A binder for this site had to solve a problem of mixed chemistry. The surface, built mostly of β-strands, placed aromatic and aliphatic side chains among glutamates and lysines, so an antibody needed to cover nonpolar patches while accommodating charges of both signs. The target was a PH domain-containing protein from Thiotrichales, possibly just one domain of it.

Target sequence: MTFKFMSEVFYFHFNVHGQRFEVQMERESLLENWFLTVKNTDSKETLASFMGQKTLVPDRQTAETILRQYVKE

Starting antibody Fv: VH: EVQLQESGPSLVKPSQTLSLTCSVTGDLVSSYEWSWIRKFPGNKLEYMGYIYYDGDTFYHPSLKSRISITRDTSKNQYYLQLNSVTTEDTATYYCASRIEFVWGAGTTVTVSS VL: DIVLTQSPATLSVTPGDSVSLSCRASQSVQLLFHWYQQKSHESPRLLIKYISYLKSGIPSRFSGSGSGTDFTLSINSVETEDFGMYFCQQGNHQPPTFGGGTKLEIK

Predicted structure:
């Protein structure tokens, strides 16, 4: 019997200086590192895409910390 | 398991509106992002646009004046509408899940008199 | 638009051969670069996401590598079911774009 594991996908949305941003955290299982994408959702441009440590907690504080590396307040 | 299936006419006359439906099972169209992609004769693929979980959309700039992507969350479907078609719109049309990278089976639409 | 240039356009091989398919981007696409396979009369299926991550269920003879603008899909010991079209895709720049494809065919 084979089970197919569901992906873990989290979206976090922020408004900074009137622009909207999204941090996406995605992985196929708890055993894998995160794939992270930071986007300006108004312009649709990707600010960064990279791999993060699997120990990162997928919560708003973590996403905001990541966003601030690419977007000054 | 996410599954997507396109439905709609296989033949459309020039100047008419092409309307397609994507029926989704295994996930909700109100979650994540959902795309329309087409493949022209000669194997060229074009990313037409997508709809976000909150209903916002992105459209390919070359299609912006005549494309519309909408959804009906109660039916778990999303839709493509392409106005004023020409023979250059003849293609196989796919719906796809952006987050799962899963494509529907595709539906071939021919635009001719 | 970001142009993805795939080479070669056609690759003729015998089952058992190992091959590499190239895709070059006109600008850096960071991590948002993926490989798809499309066999005759089928829809595309994802092989590799995020440059090098093998999708669950895809055979381990497939691998991806590269960075920046230069990317490679490798198939170690081609099997008969591997013949078909291969497309690269970027999602870093809008609109998302695809390469023109490489046809893998039997020699």
């Amino acid at each position: 019997m084979t089970f197919k594991f569901m992906s873990e996908v989290f979206y976090f949305h922020f408004n900074v200086h009137g622009q909207r941003f999204e941090v996406q955290m995605e992985r196929e299982s708890l055993l894998e590192n995160w794939f992270l994408t930071v986007k300006n959702t108004d312009s649709k441009e990707t600010l960064a895409s990279f791999m993060g440590q699997k120990t990162l907690v997928p919560d708003r504080q973590t996403a905001e910390t990541i966003l601030r590396q690419y977007v000054k307040e | 398991e996410v599954q997507l299936q396109e439905s709609g006419p296989s033949l459309v006359k020039p100047s008419q509106t092409l309307s397609l439906t994507c029926s989704v099972t295994g996930d909700l169209v109100s979650s994540y992002e959902w795309s329309w992609i087409r493949k022209f004769p000669g194997n060229k693929l074009e990313y037409m646009g997508y709809i976000y979980y909150d209903g916002d959309t992105f459209y390919h700039p070359s299609l912006k004046s005549r494309i519309s992507i909408t959804r009906d969350t109660s039916k778990n479907q999303y839709y493509l509408q392409l106005n004023s078609v020409t023979t250059e719109d003849t293609a196989t049309y796919y719906c796809a899940s952006r987050i799962e990278f899963v494509w529907g089976a595709g539906t071939t639409v021919t635009v001719s008199s | 638009d970001i142009v993805l240039t795939q080479s070669p356009a056609t690759l003729s091989v015998t089952p058992g051969d190992s091959v590499s398919l190239s895709c070059r981007a006109s600008q850096s696409v960071q991590l948002l670069f993926h490989w798809y396979q499309q066999k005759s009369h089928e829809s595309p299926r994802l092989l590799i996401k995020y440059i090098s991550y093998l999708k669950s269920g895809i055979p381990s003879r497939f691998s991806g590598s590269g960075s920046g603008t230069d990317f490679t899909l490798s198939i170690n010991s081609v099997e008969t079911e591997d013949f078909g079209m291969y497309f690269c895709q970027q999602g870093n720049h809008q609109p998302p774009t695809f390469g023109g494809g490489t046809k893998l065919e039997i020699k």

All structures and outcomes here were computed, and none came from an experiment. Residues are numbered sequentially along each chain, not by an antibody scheme. Antibody residues are marked heavy or light, and the others belong to the target.

In the starting model, the heavy chain lay against target V9, Y11 and H13 and reached R20 and K44. The light chain covered F35 and the strand from T46 to F50, and paired with E26 and E28. This design was the first running best.

## Variant 1: heavy Y53T

Heavy Y53T was predicted to bind more loosely than the running best. The tyrosine, in CDR-H2, had packed against target Y11 and H13 and hydrogen-bonded to H13. Threonine kept only the Y11 contact, probably because its short side chain could not span both rings. Light Q30 also lost its hydrogen bond to the target S49 backbone. Gains elsewhere, including a salt bridge from heavy D54 to target R20, did not compensate, and the tyrosine stayed.

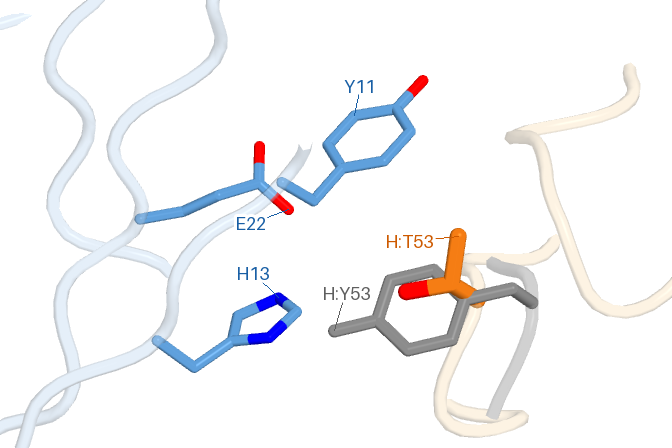
Heavy Y53T near target Y11, H13 and E22, with the old side chain in gray, the new one in orange and target residues in blue. These views use one predicted model apiece and draw its polar contacts as dashes; the discussion ignores those that don't recur across predictions.

## Variant 2: heavy E33L/light N92E

Heavy E33L/light N92E had essentially no effect on predicted binding. In CDR-H1, leucine removed a negative charge close to target E22 but gave up a hydrogen bond to Y11. In CDR-L3, glutamate kept the backbone hydrogen bond to target T46 and exchanged packing on that residue for a hydrogen bond to S49, while light Q30 lost its bond to the S49 backbone. These trades may have cancelled out. Neither mutation was kept.

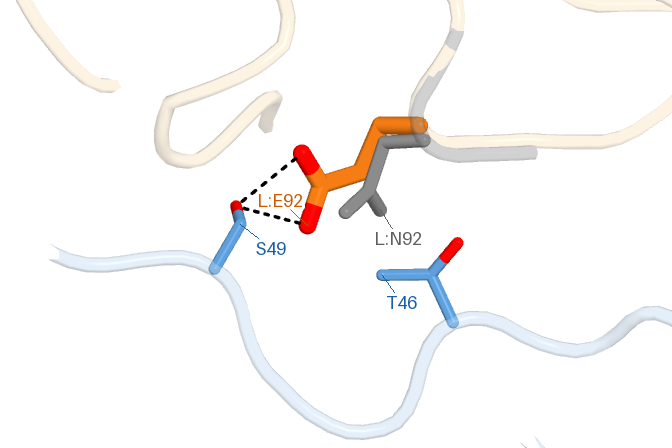
Light N92E beside target T46 and S49.

## Variant 3: heavy Y53H/light L31I

In a word, the prediction for heavy Y53H/light L31I was better. Histidine still packed on target Y11 but, like threonine before it, lost H13. Isoleucine in CDR-L1 reproduced the leucine's contacts: a backbone hydrogen bond to target S49 and packing on S49 and F50.

The contacts did not explain the gain. A compact ring may have suited Y11, or a β-branched residue may have steadied the light loop, but neither mutation was tested alone. Both entered the running best.

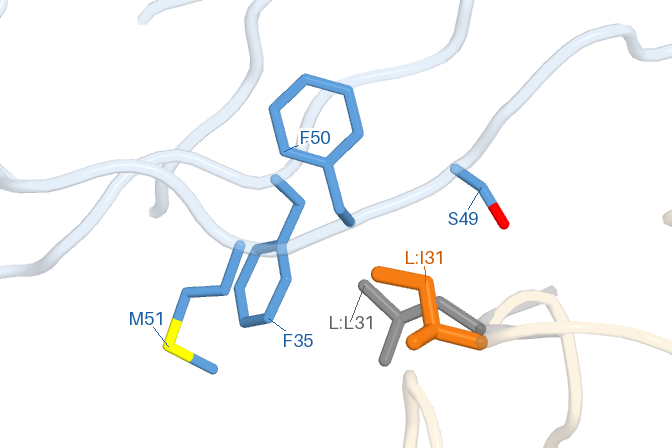
Light L31I among target F35, S49, F50 and M51.

## Variant 4: light K55R

The computed effect of light K55R, judged against the running best, was neutral. The CDR-L2 lysine had formed a salt bridge with target E28, whereas arginine hardly reached it despite carrying the same charge. E28 sat in a loop and had other light-chain partners, which may have made this one bridge dispensable. The lysine was retained.

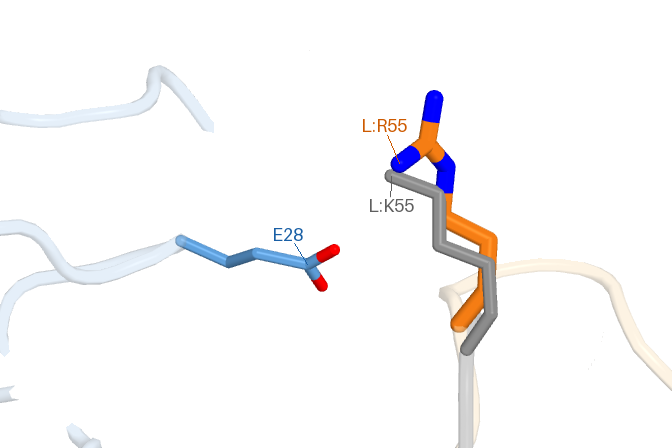
Light K55R next to target E28.

## Variant 5: light I31G/Y50I

Light I31G/Y50I was predicted to bind far more loosely than the running best. Light I31 had held target S49 and F50, and light Y50, in CDR-L2, had packed on F35. The variant could not be placed on the target with confidence, so it offered no new contacts to interpret. Glycine removes a side chain and frees the backbone, while isoleucine lacks a flat aromatic face. Either change, or both, could have undermined the grip on this nonpolar patch. The pair was discarded.

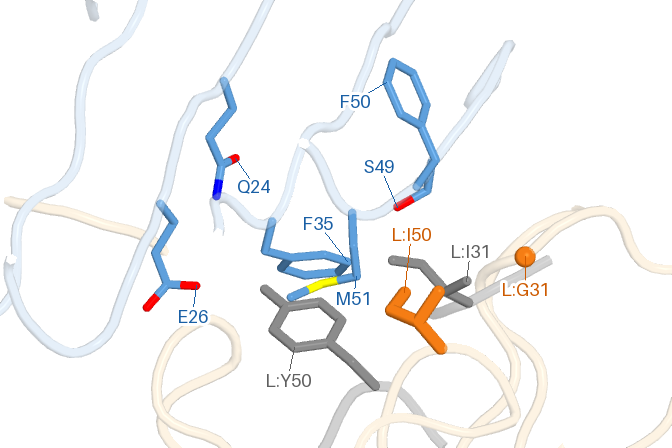
Light I31G/Y50I with target Q24, E26, F35, S49, F50 and M51.

## Variant 6: light G91R

Light G91R improved predicted binding. The CDR-L3 glycine had only grazed target T46, and arginine made just marginal contact with T46 and E26. The clearer changes lay elsewhere. Heavy Y52 left target K44 to pack on and hydrogen-bond to E22, and light K49, a framework residue, gained a salt bridge with target E32. Two like-charge approaches also disappeared: heavy E33 with target E22, and heavy R98 with target K39.

Arginine thus seemed to act indirectly, perhaps by adjusting how both chains sat on the charged surface. It joined the running best.

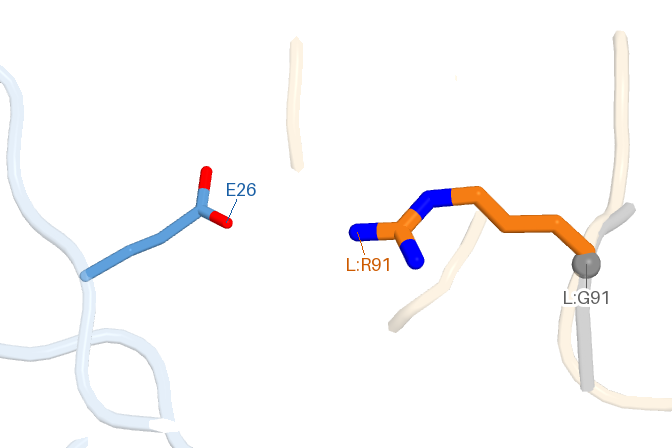
Light G91R near target E26.

## Variant 7: heavy I99V

Heavy I99V came out worse in the prediction. This CDR-H3 isoleucine had packed on both target V9 and E26, and valine, one carbon smaller, reached only V9. Heavy F58 also lost its packing on target K44, although heavy E33 gained contacts with Y11. The extra carbon apparently helped fill the space between two strands, so isoleucine stayed.

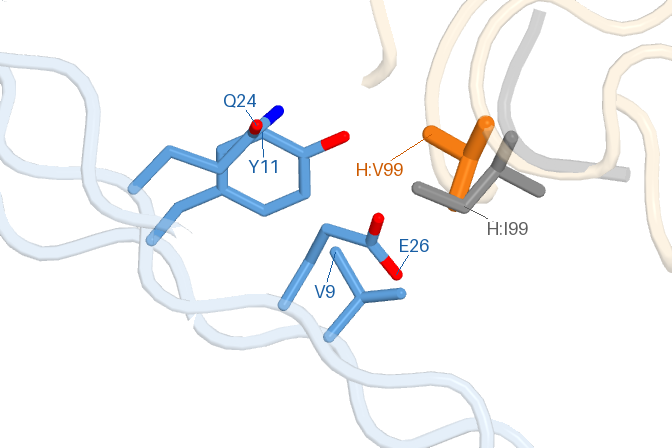
Heavy I99V among target V9, Y11, Q24 and E26.

## Variant 8: heavy Y32Q

The modelled effect of heavy Y32Q was a reduction in binding. The CDR-H1 tyrosine had covered target V9 and Y11, while glutamine merely brushed Y11. A flexible, polar amide was probably a poor substitute for a broad ring on this largely nonpolar surface. The mutation was dropped.

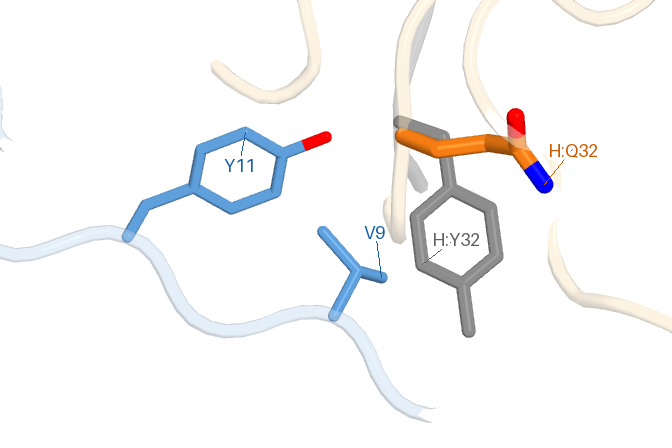
Heavy Y32Q facing target V9 and Y11.

## Variant 9: light R91G/N92F

Light R91G/N92F was predicted to be on par with the running best. Phenylalanine kept the backbone hydrogen bond to target T46 and extended the packing from T46 alone to L47, A48 and S49 as well. With glycine restored, however, both like-charge approaches returned, light K49 traded target E32 for E26, and heavy E100 lost a hydrogen bond to target S7.

Since arginine had been favorable on its own, a reasonable inference was that the added packing offset its removal. The running best did not change.

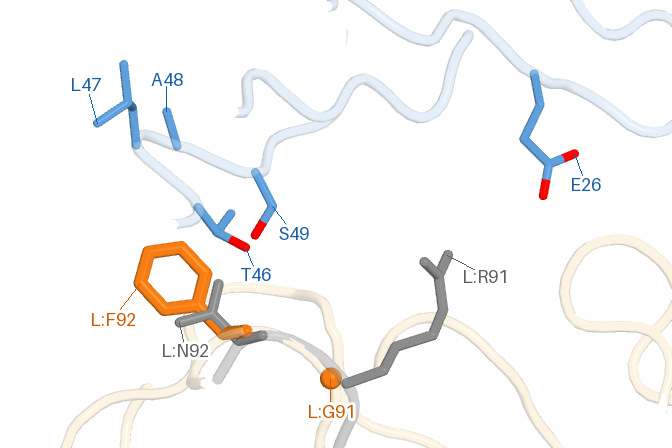
Light R91G/N92F with target E26 and the strand from T46 to S49.

## Variant 10: light N92F

Light N92F alone strengthened predicted binding. With light R91 in place, phenylalanine preserved the asparagine's backbone hydrogen bond and packing at target T46, and added packing on A48 and S49. The only loss was the contact of light Q30 with A48.

Small target side chains along this strand probably left room for a ring to lie against it. The result also supported the idea that two opposing effects had cancelled in the previous variant. The mutation was carried forward.

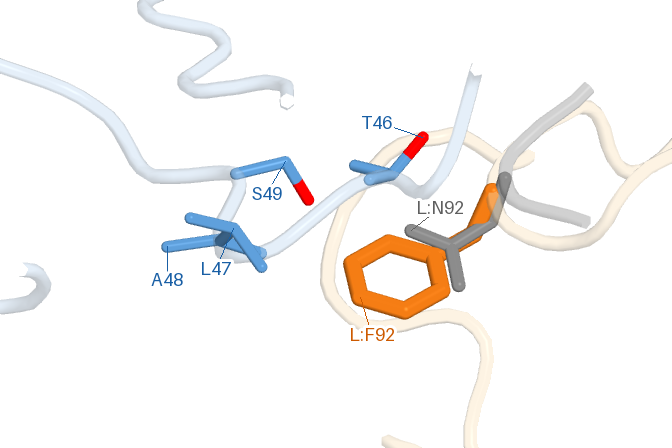
Light N92F along target T46, L47, A48 and S49.

## Variant 11: heavy F58D/R98K

The one-word verdict on predicted binding for heavy F58D/R98K was worse. In CDR-H2, aspartate still touched target K44, as phenylalanine had, but formed no salt bridge despite its opposite charge. In CDR-H3, arginine had bridged to target E26, whereas lysine lost that pairing and sat near the positive K39. Heavy Y52 also came away from target E22 and K39, and heavy E33 again approached E22.

Poorer charge pairing was a plausible cause, though the cost could not be divided between the mutations. Both were rejected.

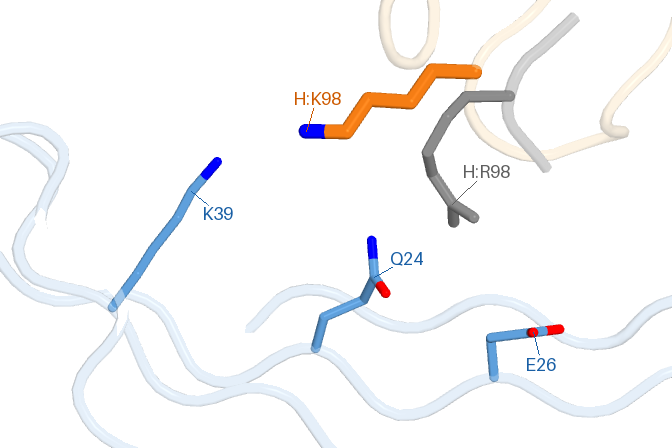
Heavy R98K near target Q24, E26 and K39.

## Variant 12: light L32P

Relative to the running best, light L32P brought a large reduction in computed binding. Proline kept the leucine's packing on target S49 and even added F35, but its CDR-L1 neighbors suffered. Light Q30 and light I31 both lost their hydrogen bonds to S49, and light Y53 lost its packing on F35. Proline restricts backbone angles and has no amide hydrogen, so it probably bent the loop out of register with the target strand. Leucine remained.

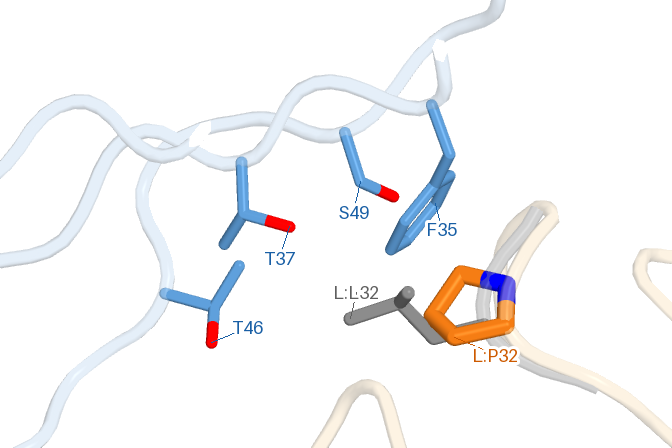
Light L32P among target F35, T37, T46 and S49.

## Variant 13: heavy Y50A

Heavy Y50A was expected to bind less tightly than the running best. This CDR-H2 tyrosine had made only glancing contact with target K39 and K44, and alanine made no consistent contact at all. More tellingly, heavy Y52 abandoned E22 and K39 and returned to K44. The ring of heavy Y50 may therefore have served as a support for its neighbor, and it was kept.

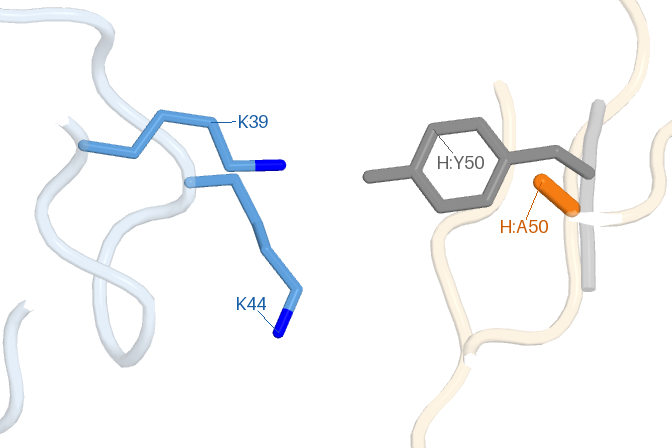
Heavy Y50A near target K39 and K44.

## Variant 14: heavy Y52L/light F92W

Heavy Y52L/light F92W greatly weakened predicted binding. Heavy Y52 had packed on and hydrogen-bonded to both target E22 and K39, while leucine, with no ring or hydroxyl, made no lasting contact. Tryptophan kept the phenylalanine's contacts and added target L47. Meanwhile, heavy R98 and heavy I99 lost target E26, and heavy E100 lost S7.

The contacts pointed toward the missing tyrosine, but the bulkier tryptophan could also have shifted the antibody. Neither mutation was adopted.

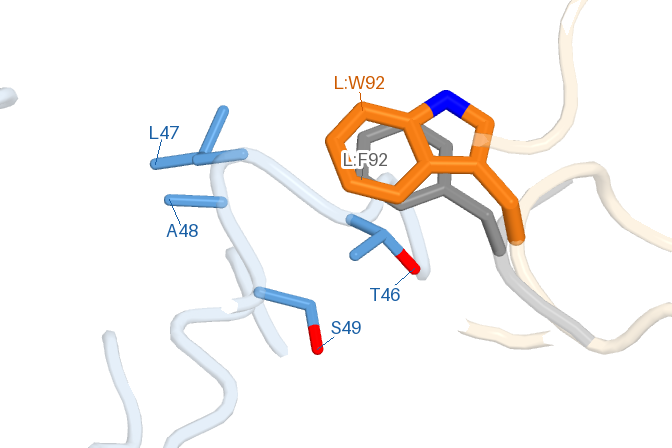
Light F92W along target T46, L47, A48 and S49.

## Variant 15: heavy F101Y

The prediction for heavy F101Y could be summed up as neutral. The CDR-H3 phenylalanine had scarcely touched target E26, and the added hydroxyl formed a hydrogen bond to it. Heavy E100, however, lost its bond to target S7. One polar contact apparently replaced another, and the mutation was not kept.

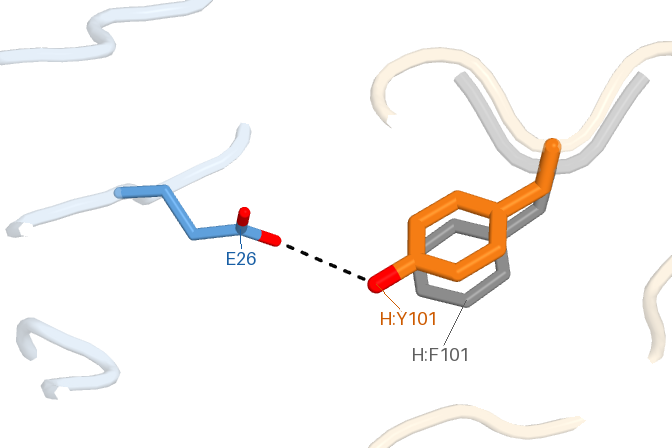
Heavy F101Y beside target E26.

## The overall best design

The best design carried heavy Y53H and light L31I/G91R/N92F. It was predicted to bind far better than the start, with a confidently modelled interface.

Final antibody Fv: VH: EVQLQESGPSLVKPSQTLSLTCSVTGDLVSSYEWSWIRKFPGNKLEYMGYIYHDGDTFYHPSLKSRISITRDTSKNQYYLQLNSVTTEDTATYYCASRIEFVWGAGTTVTVSS VL: DIVLTQSPATLSVTPGDSVSLSCRASQSVQILFHWYQQKSHESPRLLIKYISYLKSGIPSRFSGSGSGTDFTLSINSVETEDFGMYFCQQRFHQPPTFGGGTKLEIK

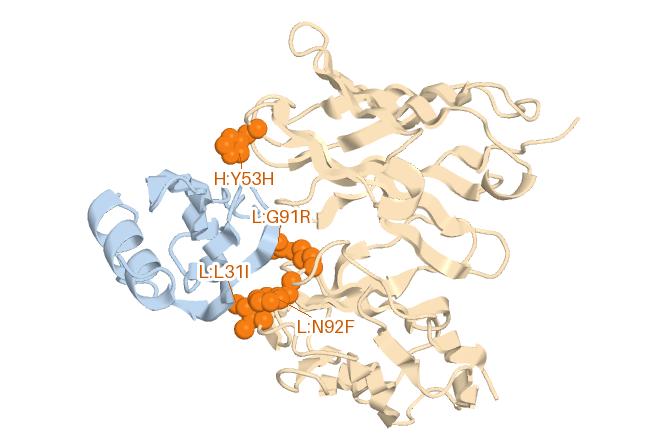
The final complex, with the target in pale blue, the antibody in pale orange and side chains that differ from the start as orange spheres.

## What this target asked of a binder

The predictions favored full coverage of the nonpolar patches. Target V9 and Y11 were best served by an aromatic ring at heavy 32 and the reach of isoleucine at heavy 99, with heavy H53 packing on Y11 and, in the final model, hydrogen-bonding to E22. Along target T46 to F50, they favored phenylalanine at light 92 and aliphatic residues at light 31 and 32 that preserved the hydrogen bonds to S49. Light Y50 and light Y53 covered target F35.

Among the charges, the favored arrangement had heavy Y52 spanning target E22 and K39, apparently supported by heavy Y50, and heavy R98 paired with E26. Arginine at light 91 helped despite little direct contact.

The predictions argued against proline at light 32, the combined loss of light I31 and light Y50, trimming side chains that bridged two target residues or supported a neighbor, and bringing like charges together. An extra hydrogen bond offered no predicted benefit when it came at the cost of another.